# Editing a minibinder against a DUF5063 domain-containing protein

The target was a DUF5063 domain-containing protein from Bacteroidales.

Target sequence: MEGKDSIIMNRDVVEFVTVSVEFCAFLEKFEKITRREMAGYMLKVLPLIYIKATLLPKIDAIGMGEVESFVKEDDYEAVRSYVSMNFADLDTYLDVFVEDFKYSETPVMKTISEDIADIYQDVRDFVSNYRSGVEDIVVDALAQVKENFEMFWGQKLVNTMRAIHEVYYNESEE

Starting binder: DDDDDDDDDDSILDKILKIVRILQVGRLNGDDEEDVVEAIREEFPGDPDIVEVVLDSPGLFALVQRLRDSL

Structure prediction before any mutation:
């Protein structure tokens, strides 16, 4: 087997995959919980995912072909719908961040549910490739998930955390 | 003897998750940490590298358990 120098055995990778499994398992249970419970959970697990993603080692893809995709459209939609129904009328938020234009007078509508489903898709595919236990597969999957974190889902995570924070801390305690 | 159907088909991820579960159960039961660690090492004698990686991350796994308990 690979020794301690293997990417599969890298502590930061092991920690990232462990938090990712917890997040995916929670979503995949489709447990009937309150919005406050969902928001509270996300405000804990999302920062954990974020910090573990930032600690992932930098690695170049070997280029063994495309990284295998495991999350199907039905899987994505089930997660999105579960989160959407839980947040209900508070699922939508306004994103004022506009790239490539100097600025926008009109905010872009986003949803917590799409953000969570997008994050889920990326981390779930990584978990599935990591499960293979094949060094070259894991190397390419790691390079992809970290690149996508830096370019796409890391920002979605931050944006959706801000939205969820408003949901959780603006609710009445009564 | 009667080797149960516990085979070596477990992926590295499955081994990680099993070790994490043993740590979580031991913590919930209030078991002595050294006894739990010894049991893990005895259960996974062919996988010393992954056992030590997981054991060296105790703060993470305690935090994951707290996430589950908050629901």
């Amino acid at each position: 087997m690979e020794g301690k120098d293997s990417i599969i055995m890298n502590r930061d990778v092991v920690e990232f995959v462990t938090v990712s499994v917890e997040f995916c398992a929670f979503l995949e249970k489709f447990e009937k919980i309150t919005r406050r419970e969902m928001a509270g959970y996300m405000l804990k697990v999302l920062p954990l995912i974020y910090i573990k993603a930032t600690l992932l080692p930098k690695i170049d893809a070997i280029g063994m072909g495309e990284v295998e995709s495991f999350v199907k459209e039905d899987d994505y939609e089930a997660v999105r719908s579960y989160v959407s129904m839980n947040f209900a009328d508070l699922d939508t938020y306004l994103d004022v961040f506009v790239e490539d234009f100097k600025y926008s007078e009109t905010p872009v509508m986003k949803t917590i549910s799409e953000d969570i489903a997008d994050i889920y898709q990326d981390v779930r595919d990584f978990v599935s490739n990591y499960r293979s236990g094949v060094e070259d597969i894991v190397v390419d999957a790691l390079a992809q998930v970290k690149e996508n974190f830096e370019m796409f889902w890391g920002q979605k995570l931050v944006n959706t955390m801000r939205a969820i924070h408003e949901v959780y801390y603006n609710e009445s305690e009564e | 003897d009667d080797d149960d159907d516990d085979d070596d088909d477990d992926s590295i991820l499955d081994k990680i998750l099993k070790i994490v579960r043993i740590l979580q159960v031991g913590r919930l039961n209030g078991d002595d940490e050294e006894d739990v660690v010894e049991a893990i090492r005895e259960e996974f004698p062919g996988d010393p590298d992954i056992v030590e990686v997981v054991l060296d991350s105790p703060g993470l796994f305690a935090l994951v358990q707290r996430l589950r308990d908050s629901l």

All structures and changes in binding described here were predicted by computation, and none was measured.

## Helix 3 and the target's N-terminal region

In round 1, the D56→A variant's predicted binding roughly paralleled that of its parent, the starting design. D56 had formed a salt bridge and a backbone hydrogen bond with target R11. Alanine kept only the hydrogen bond, suggesting that the charge pair contributed little. The parent was retained.

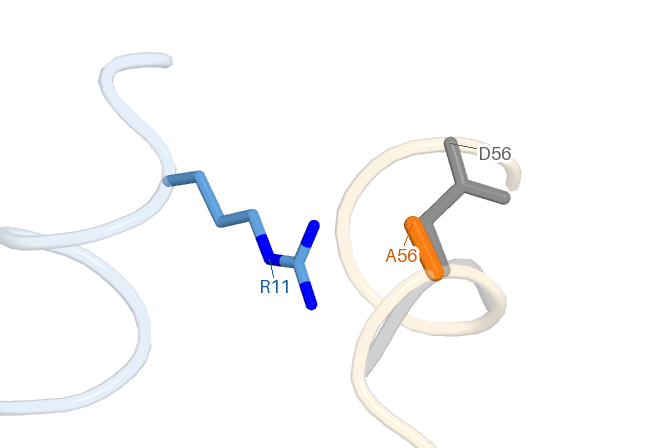
D56→A beside target R11, with the old side chain in gray, the new one in orange and the target in blue. Here and below, any dashes link polar atoms that lie close in one sampled model; only those that persist from model to model count as bonds in the text.

The round 2 variant, D49→K with R66→A, was a stronger predicted binder and became the parent. D49 had only grazed target G3, K4 and M9, whereas lysine, with its long aliphatic stem, packed against M9. Position 66, in helix 4, had no stable target contact before or after. Either edit could have supplied the gain.

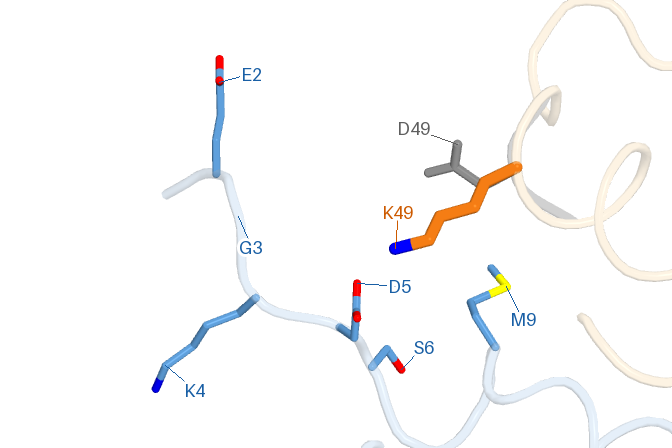
D49→K with target E2, G3, K4, D5, S6 and M9.

## Helices 1 and 4 and the loop after helix 3

Round 3 combined L13→M and S57→P, and predicted binding fell sharply. In the parent, L13 lay against target V17, V21, Y130 and R131, while loop residue S57 hydrogen-bonded to target E15. The variant could not be placed reliably and was dropped. Proline lacks serine's hydroxyl and restricts the backbone, but its effect was not separated from methionine's.

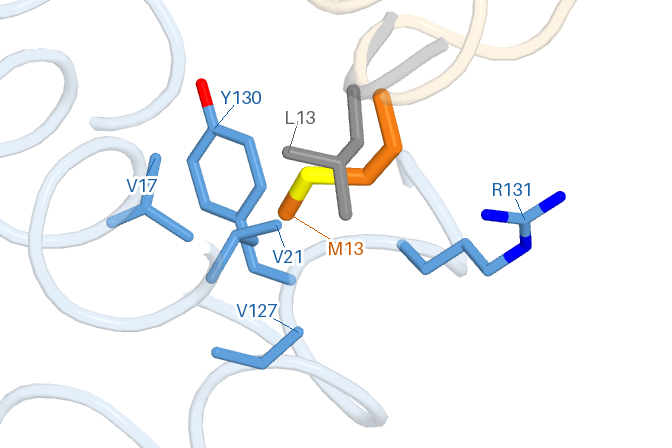
L13→M, overlaid on the parent's pose, with target V17, V21, V127, Y130 and R131.

In round 4, I16→T, V53→L and L67→I together greatly lowered predicted affinity and were discarded. I16 had contacted target V14 and Y130, V53 target R11 and V14, and L67 target K44 and V45. With hydrophobic contacts altered on three helices and no dependable model of the complex, the loss could not be assigned to one edit.

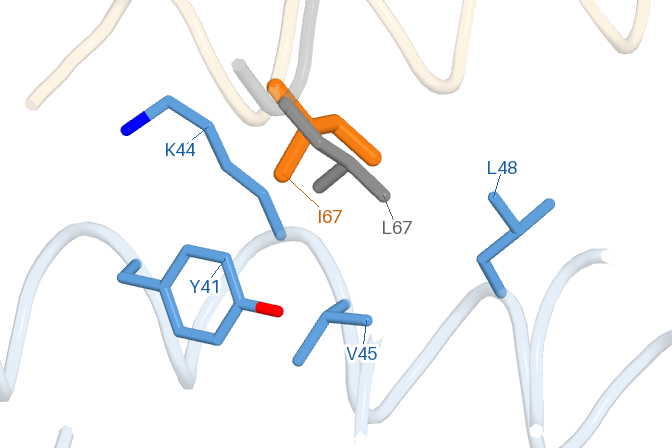
L67→I with target Y41, K44, V45 and L48.

Of the parent and the L60→K variant of round 5, the better predicted binder was the parent, by far. L60, in helix 4, had rested on target E15 and T18. Although lysine might have paired with that glutamate, no convincing bound arrangement emerged. The site probably needed nonpolar packing more than a complementary charge.

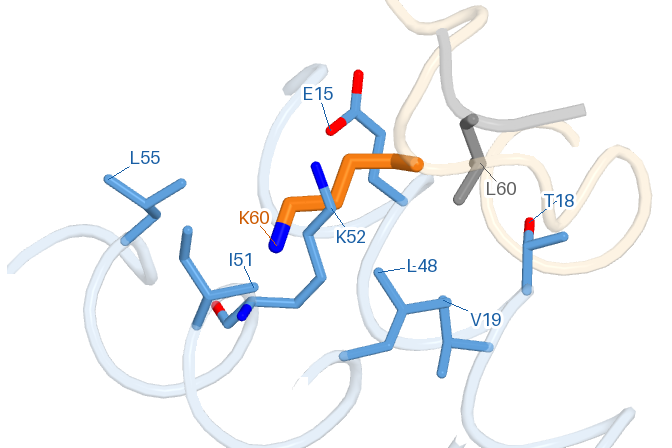
L60→K, overlaid on the parent's pose, with target E15, T18, V19, L48, I51, K52 and L55.

For F61→I in round 6, the computed consequence for complex formation was a gain, and the edit was carried forward. F61 had touched target T18 in the starting design, but neither the parent's phenylalanine nor the new isoleucine held a consistent target contact. The contacts did not explain the improvement.

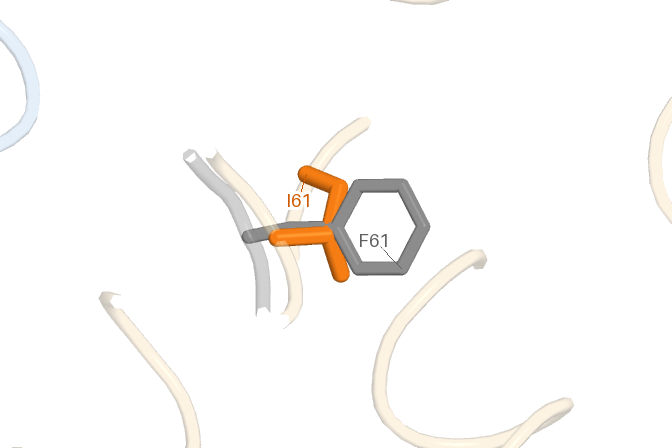
F61→I, with no target residue near enough to be drawn.

In round 7, the V64→L variant outperformed the parent in predicted binding and replaced it. Both side chains packed against target E22, and binder L67, one helical turn away, now reached E22 too. Leucine is longer than valine and better suited to a helix, so it may have seated helix 4 more snugly.

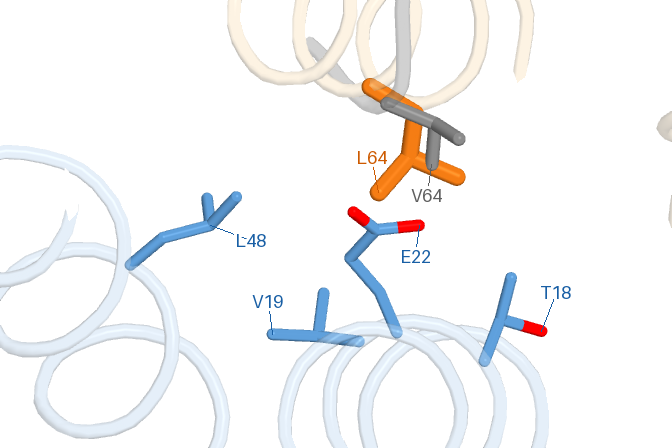
V64→L with target T18, V19, E22 and L48.

The round 8 variant, S11→L with L17→Q, was a weaker predicted binder than the parent and was set aside. Position 11 still touched target R131, and position 17 target V21. Binder D56 gained packing against target R11, while L67 lost target E22. A polar amide is a poor partner for valine, which may account for the decline, though neither edit was tested alone.

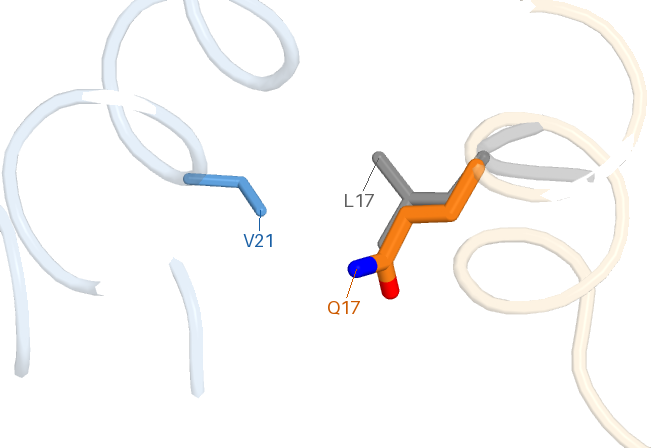
L17→Q beside target V21.

With S57→E in round 9, predicted binding dropped steeply, and serine stayed. No reliable complex was obtained. The edit replaced a small hydrogen-bond donor to target E15 with a longer side chain carrying the same charge as E15. Loss of that bond, crowding and repulsion were all plausible causes.

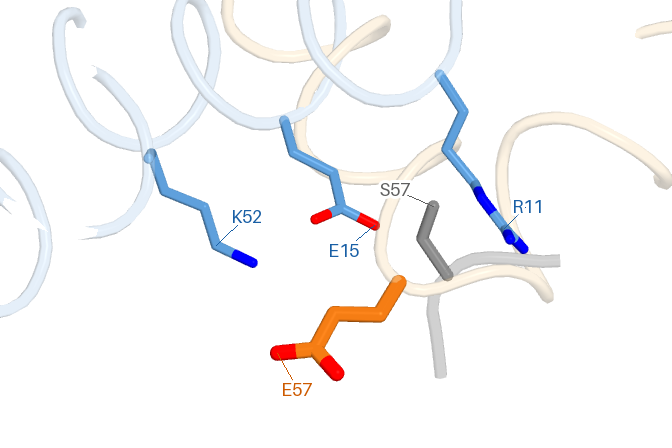
S57→E, overlaid on the parent's pose, with target R11, E15 and K52.

## Helices 1 and 3 along the target's hydrophobic face

In round 10, S11→T, L17→I and V53→I jointly raised predicted affinity, and all were kept. T11 only brushed target R131, and I17 preserved the contact with target V21. V53 had packed against target R11 and V14; I53 covered target M9 and V14 and made a backbone hydrogen bond to R11.

Helix 1 also repacked: L13 exchanged target V17 and V21 for V127, and I16 exchanged target V14 for V17 and T18. This suggested a better overall fit, without singling out an edit.

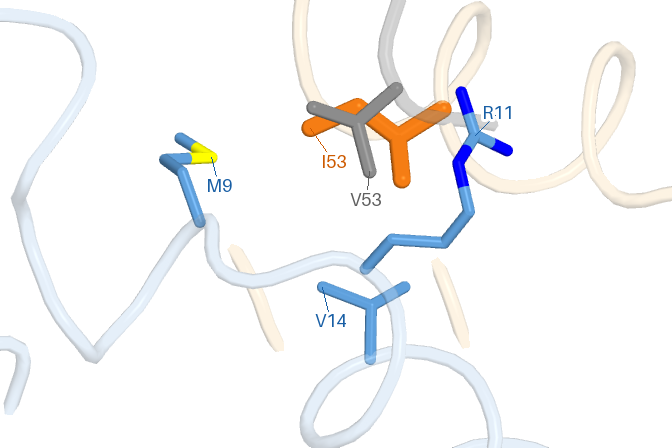
V53→I with target M9, R11 and V14.

Between the parent and the round 11 variant, carrying L13→M, I16→M and D56→E, predicted binding strongly favored the parent. M13 added target V17 and V21, M16 traded target V21 for V14, and E56 kept the backbone bond to target R11. Farther away, binder R68 lost its salt bridge to target E22, and L71 lost target E37. The flexible methionines may have gained local contacts while disturbing the wider fit.

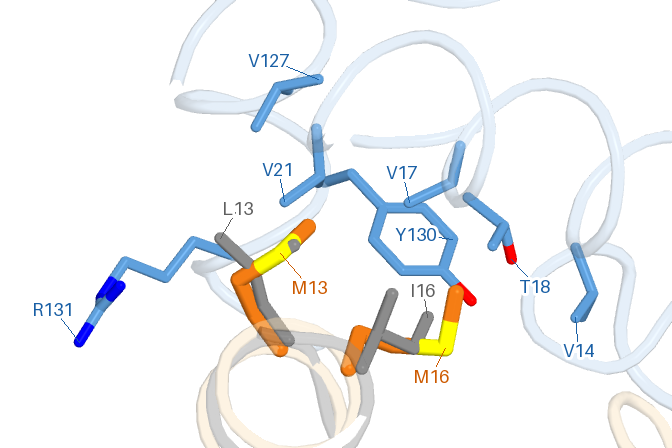
L13→M and I16→M with target V14, V17, T18, V21, V127, Y130 and R131.

The consequence of I50→L in round 12 was a large loss in modelled complex formation, so isoleucine remained. I50 had spanned target M9 and V14, but leucine reached only M9. Binder I12 lost target M9, and I16 moved from target V17 and T18 to Y130. Binder L60 gained target L48, but R68 approached the like-charged target K29. Since the two side chains are isomers, shape seemed to be what mattered.

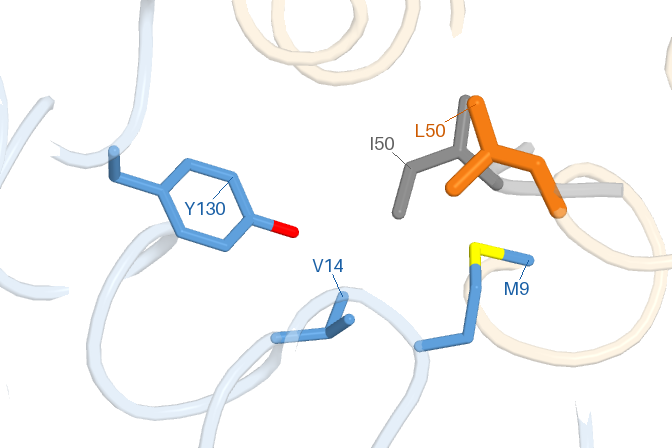
I50→L with target M9, V14 and Y130.

## The end of helix 3 and its loop

In round 13, the variant with I12→L, V54→L and S57→R greatly underperformed the parent in predicted binding and was rejected. L12 lost target I8 and Y130, while L54 pressed against target V14, E15 and T18. R57 formed a salt bridge with target E15, but gave up serine's hydrogen bonds to target R11 and E15 and sat near the positive target R11 and K52. Binder D56 swapped its backbone bond to R11 for a salt bridge, and R68 lost its bridge to target E22. Repulsion and added bulk may both have contributed.

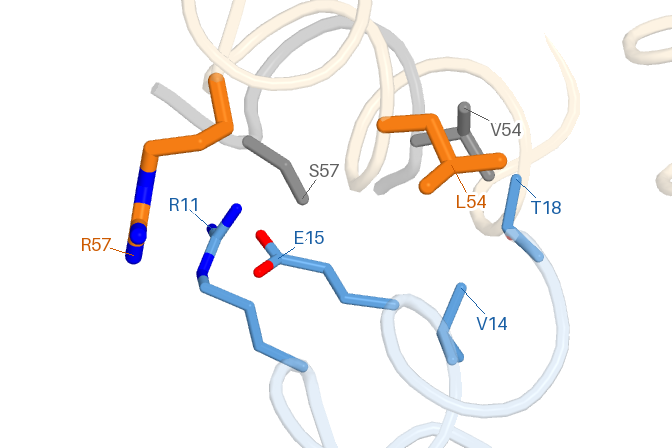
S57→R and V54→L with target R11, V14, E15 and T18.

Set against the parent, the D56→E variant of round 14 was predicted to be a roughly equivalent binder, and it was not adopted. Glutamate lost the backbone bond and only skimmed target R11. Like alanine earlier, it suggested a tolerant position, which pointed to the methionines as the likelier problem in round 11.

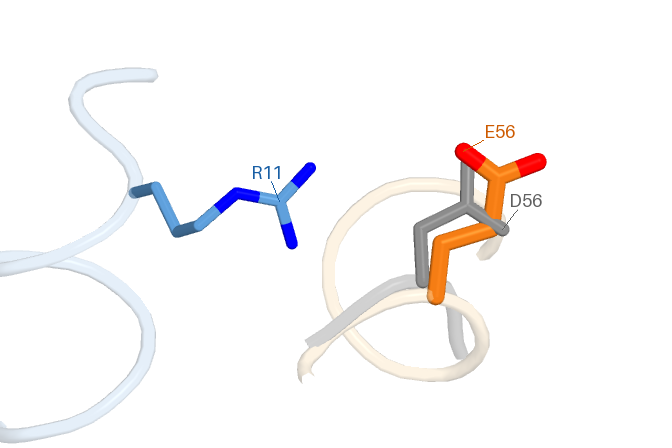
D56→E beside target R11.

With V54→M in round 15, predicted binding went down, and the parent stood. Like valine, methionine scarcely touched target V14 and T18. However, binder I16 left target V17, T18 and V21 for V14 and Y130, while L60 gained target V19. Extra bulk here may have displaced neighboring packing, consistent with the leucine in round 13.

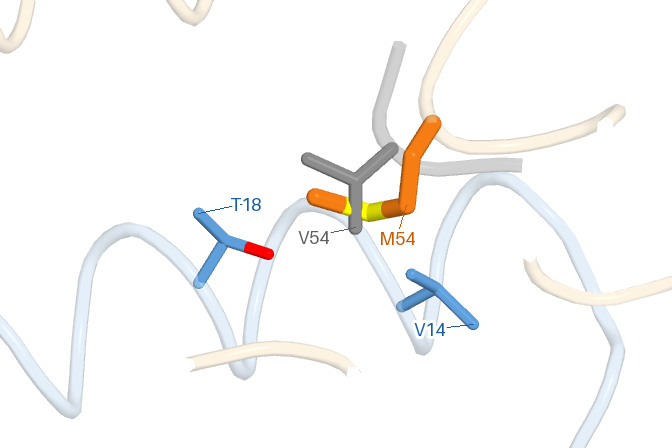
V54→M with target V14 and T18.

## Helices 1 and 2

In round 16, I12→T raised predicted affinity and was carried forward. Threonine, at the start of helix 1, kept target Y130 but released target I8 and M9. Binder R27 gained a salt bridge with target E22, while R68 moved its bridge from E22 to target E31 and packed against target Y41. Binder L71 lost target E37. The smaller residue may have let the binder settle into better distant charge pairs.

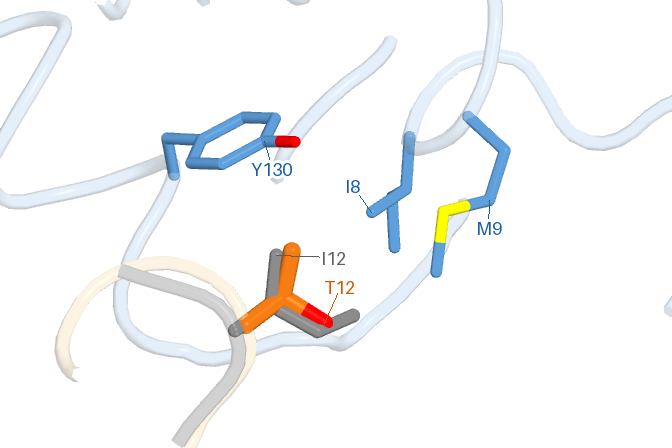
I12→T with target I8, M9 and Y130.

Of the parent and the I40→V variant of round 17, the parent was much the better predicted binder. Neither side chain, in helix 2, made a lasting target contact. Yet binder I16 again shifted from target V17, T18 and V21 to V14 and Y130, while K49 gained target M9. Removing a methyl group may have disturbed the internal packing that positioned helix 1.

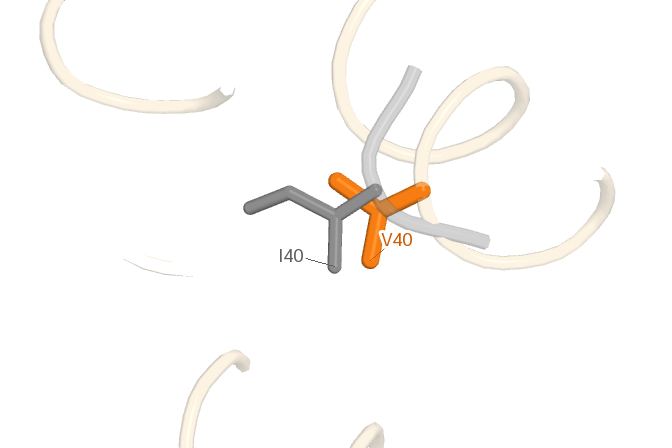
I40→V, with the parent overlaid on the variant's pose and no target residue near enough to be drawn.

## The interface as a whole

The best design came from round 16 and carried S11→T, I12→T, L17→I, D49→K, V53→I, F61→I, V64→L and R66→A. Its interface was confidently modelled, and its predicted binding was far better than the starting design's.

Final binder: DDDDDDDDDDTTLDKIIKIVRILQVGRLNGDDEEDVVEAIREEFPGDPKIVEIVLDSPGLIALLQALRDSL

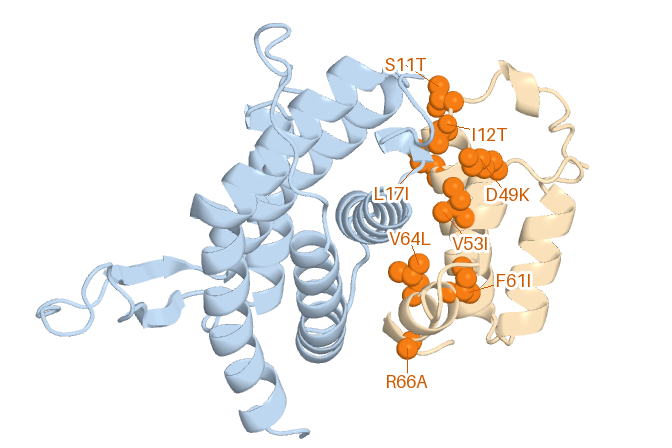
The final complex, with the target in pale blue, the binder in pale orange and side chains that differ from the start as orange spheres.

The predictions favored a closely fitted aliphatic surface across three helices. On helix 1, L13 met target V127, Y130 and R131, I16 met target V17, T18 and V21, and I17 and V20 also covered V21. On helix 3, isoleucines at 50 and 53 covered target M9 and V14. On helix 4, leucines at 60, 63, 64 and 67 lay along the target stretches E15 to E22 and Y41 to L48.

Around that surface, the favored design had a small threonine at 12 and a serine at 57 hydrogen-bonded to target R11 and E15. Binder D14 paired with target R131, Q24 and R27 with target E22, and R68 with target E31. Position 56 tolerated alanine or glutamate.

The predictions disfavored glutamate at 57, lysine at 60, leucine at 50, extra bulk at 54 and a shorter side chain at 40. Proline or arginine at 57, methionine at 13 or 16, and polar residues at 16 or 17 also appeared unfavorable, though each was tested only alongside other edits.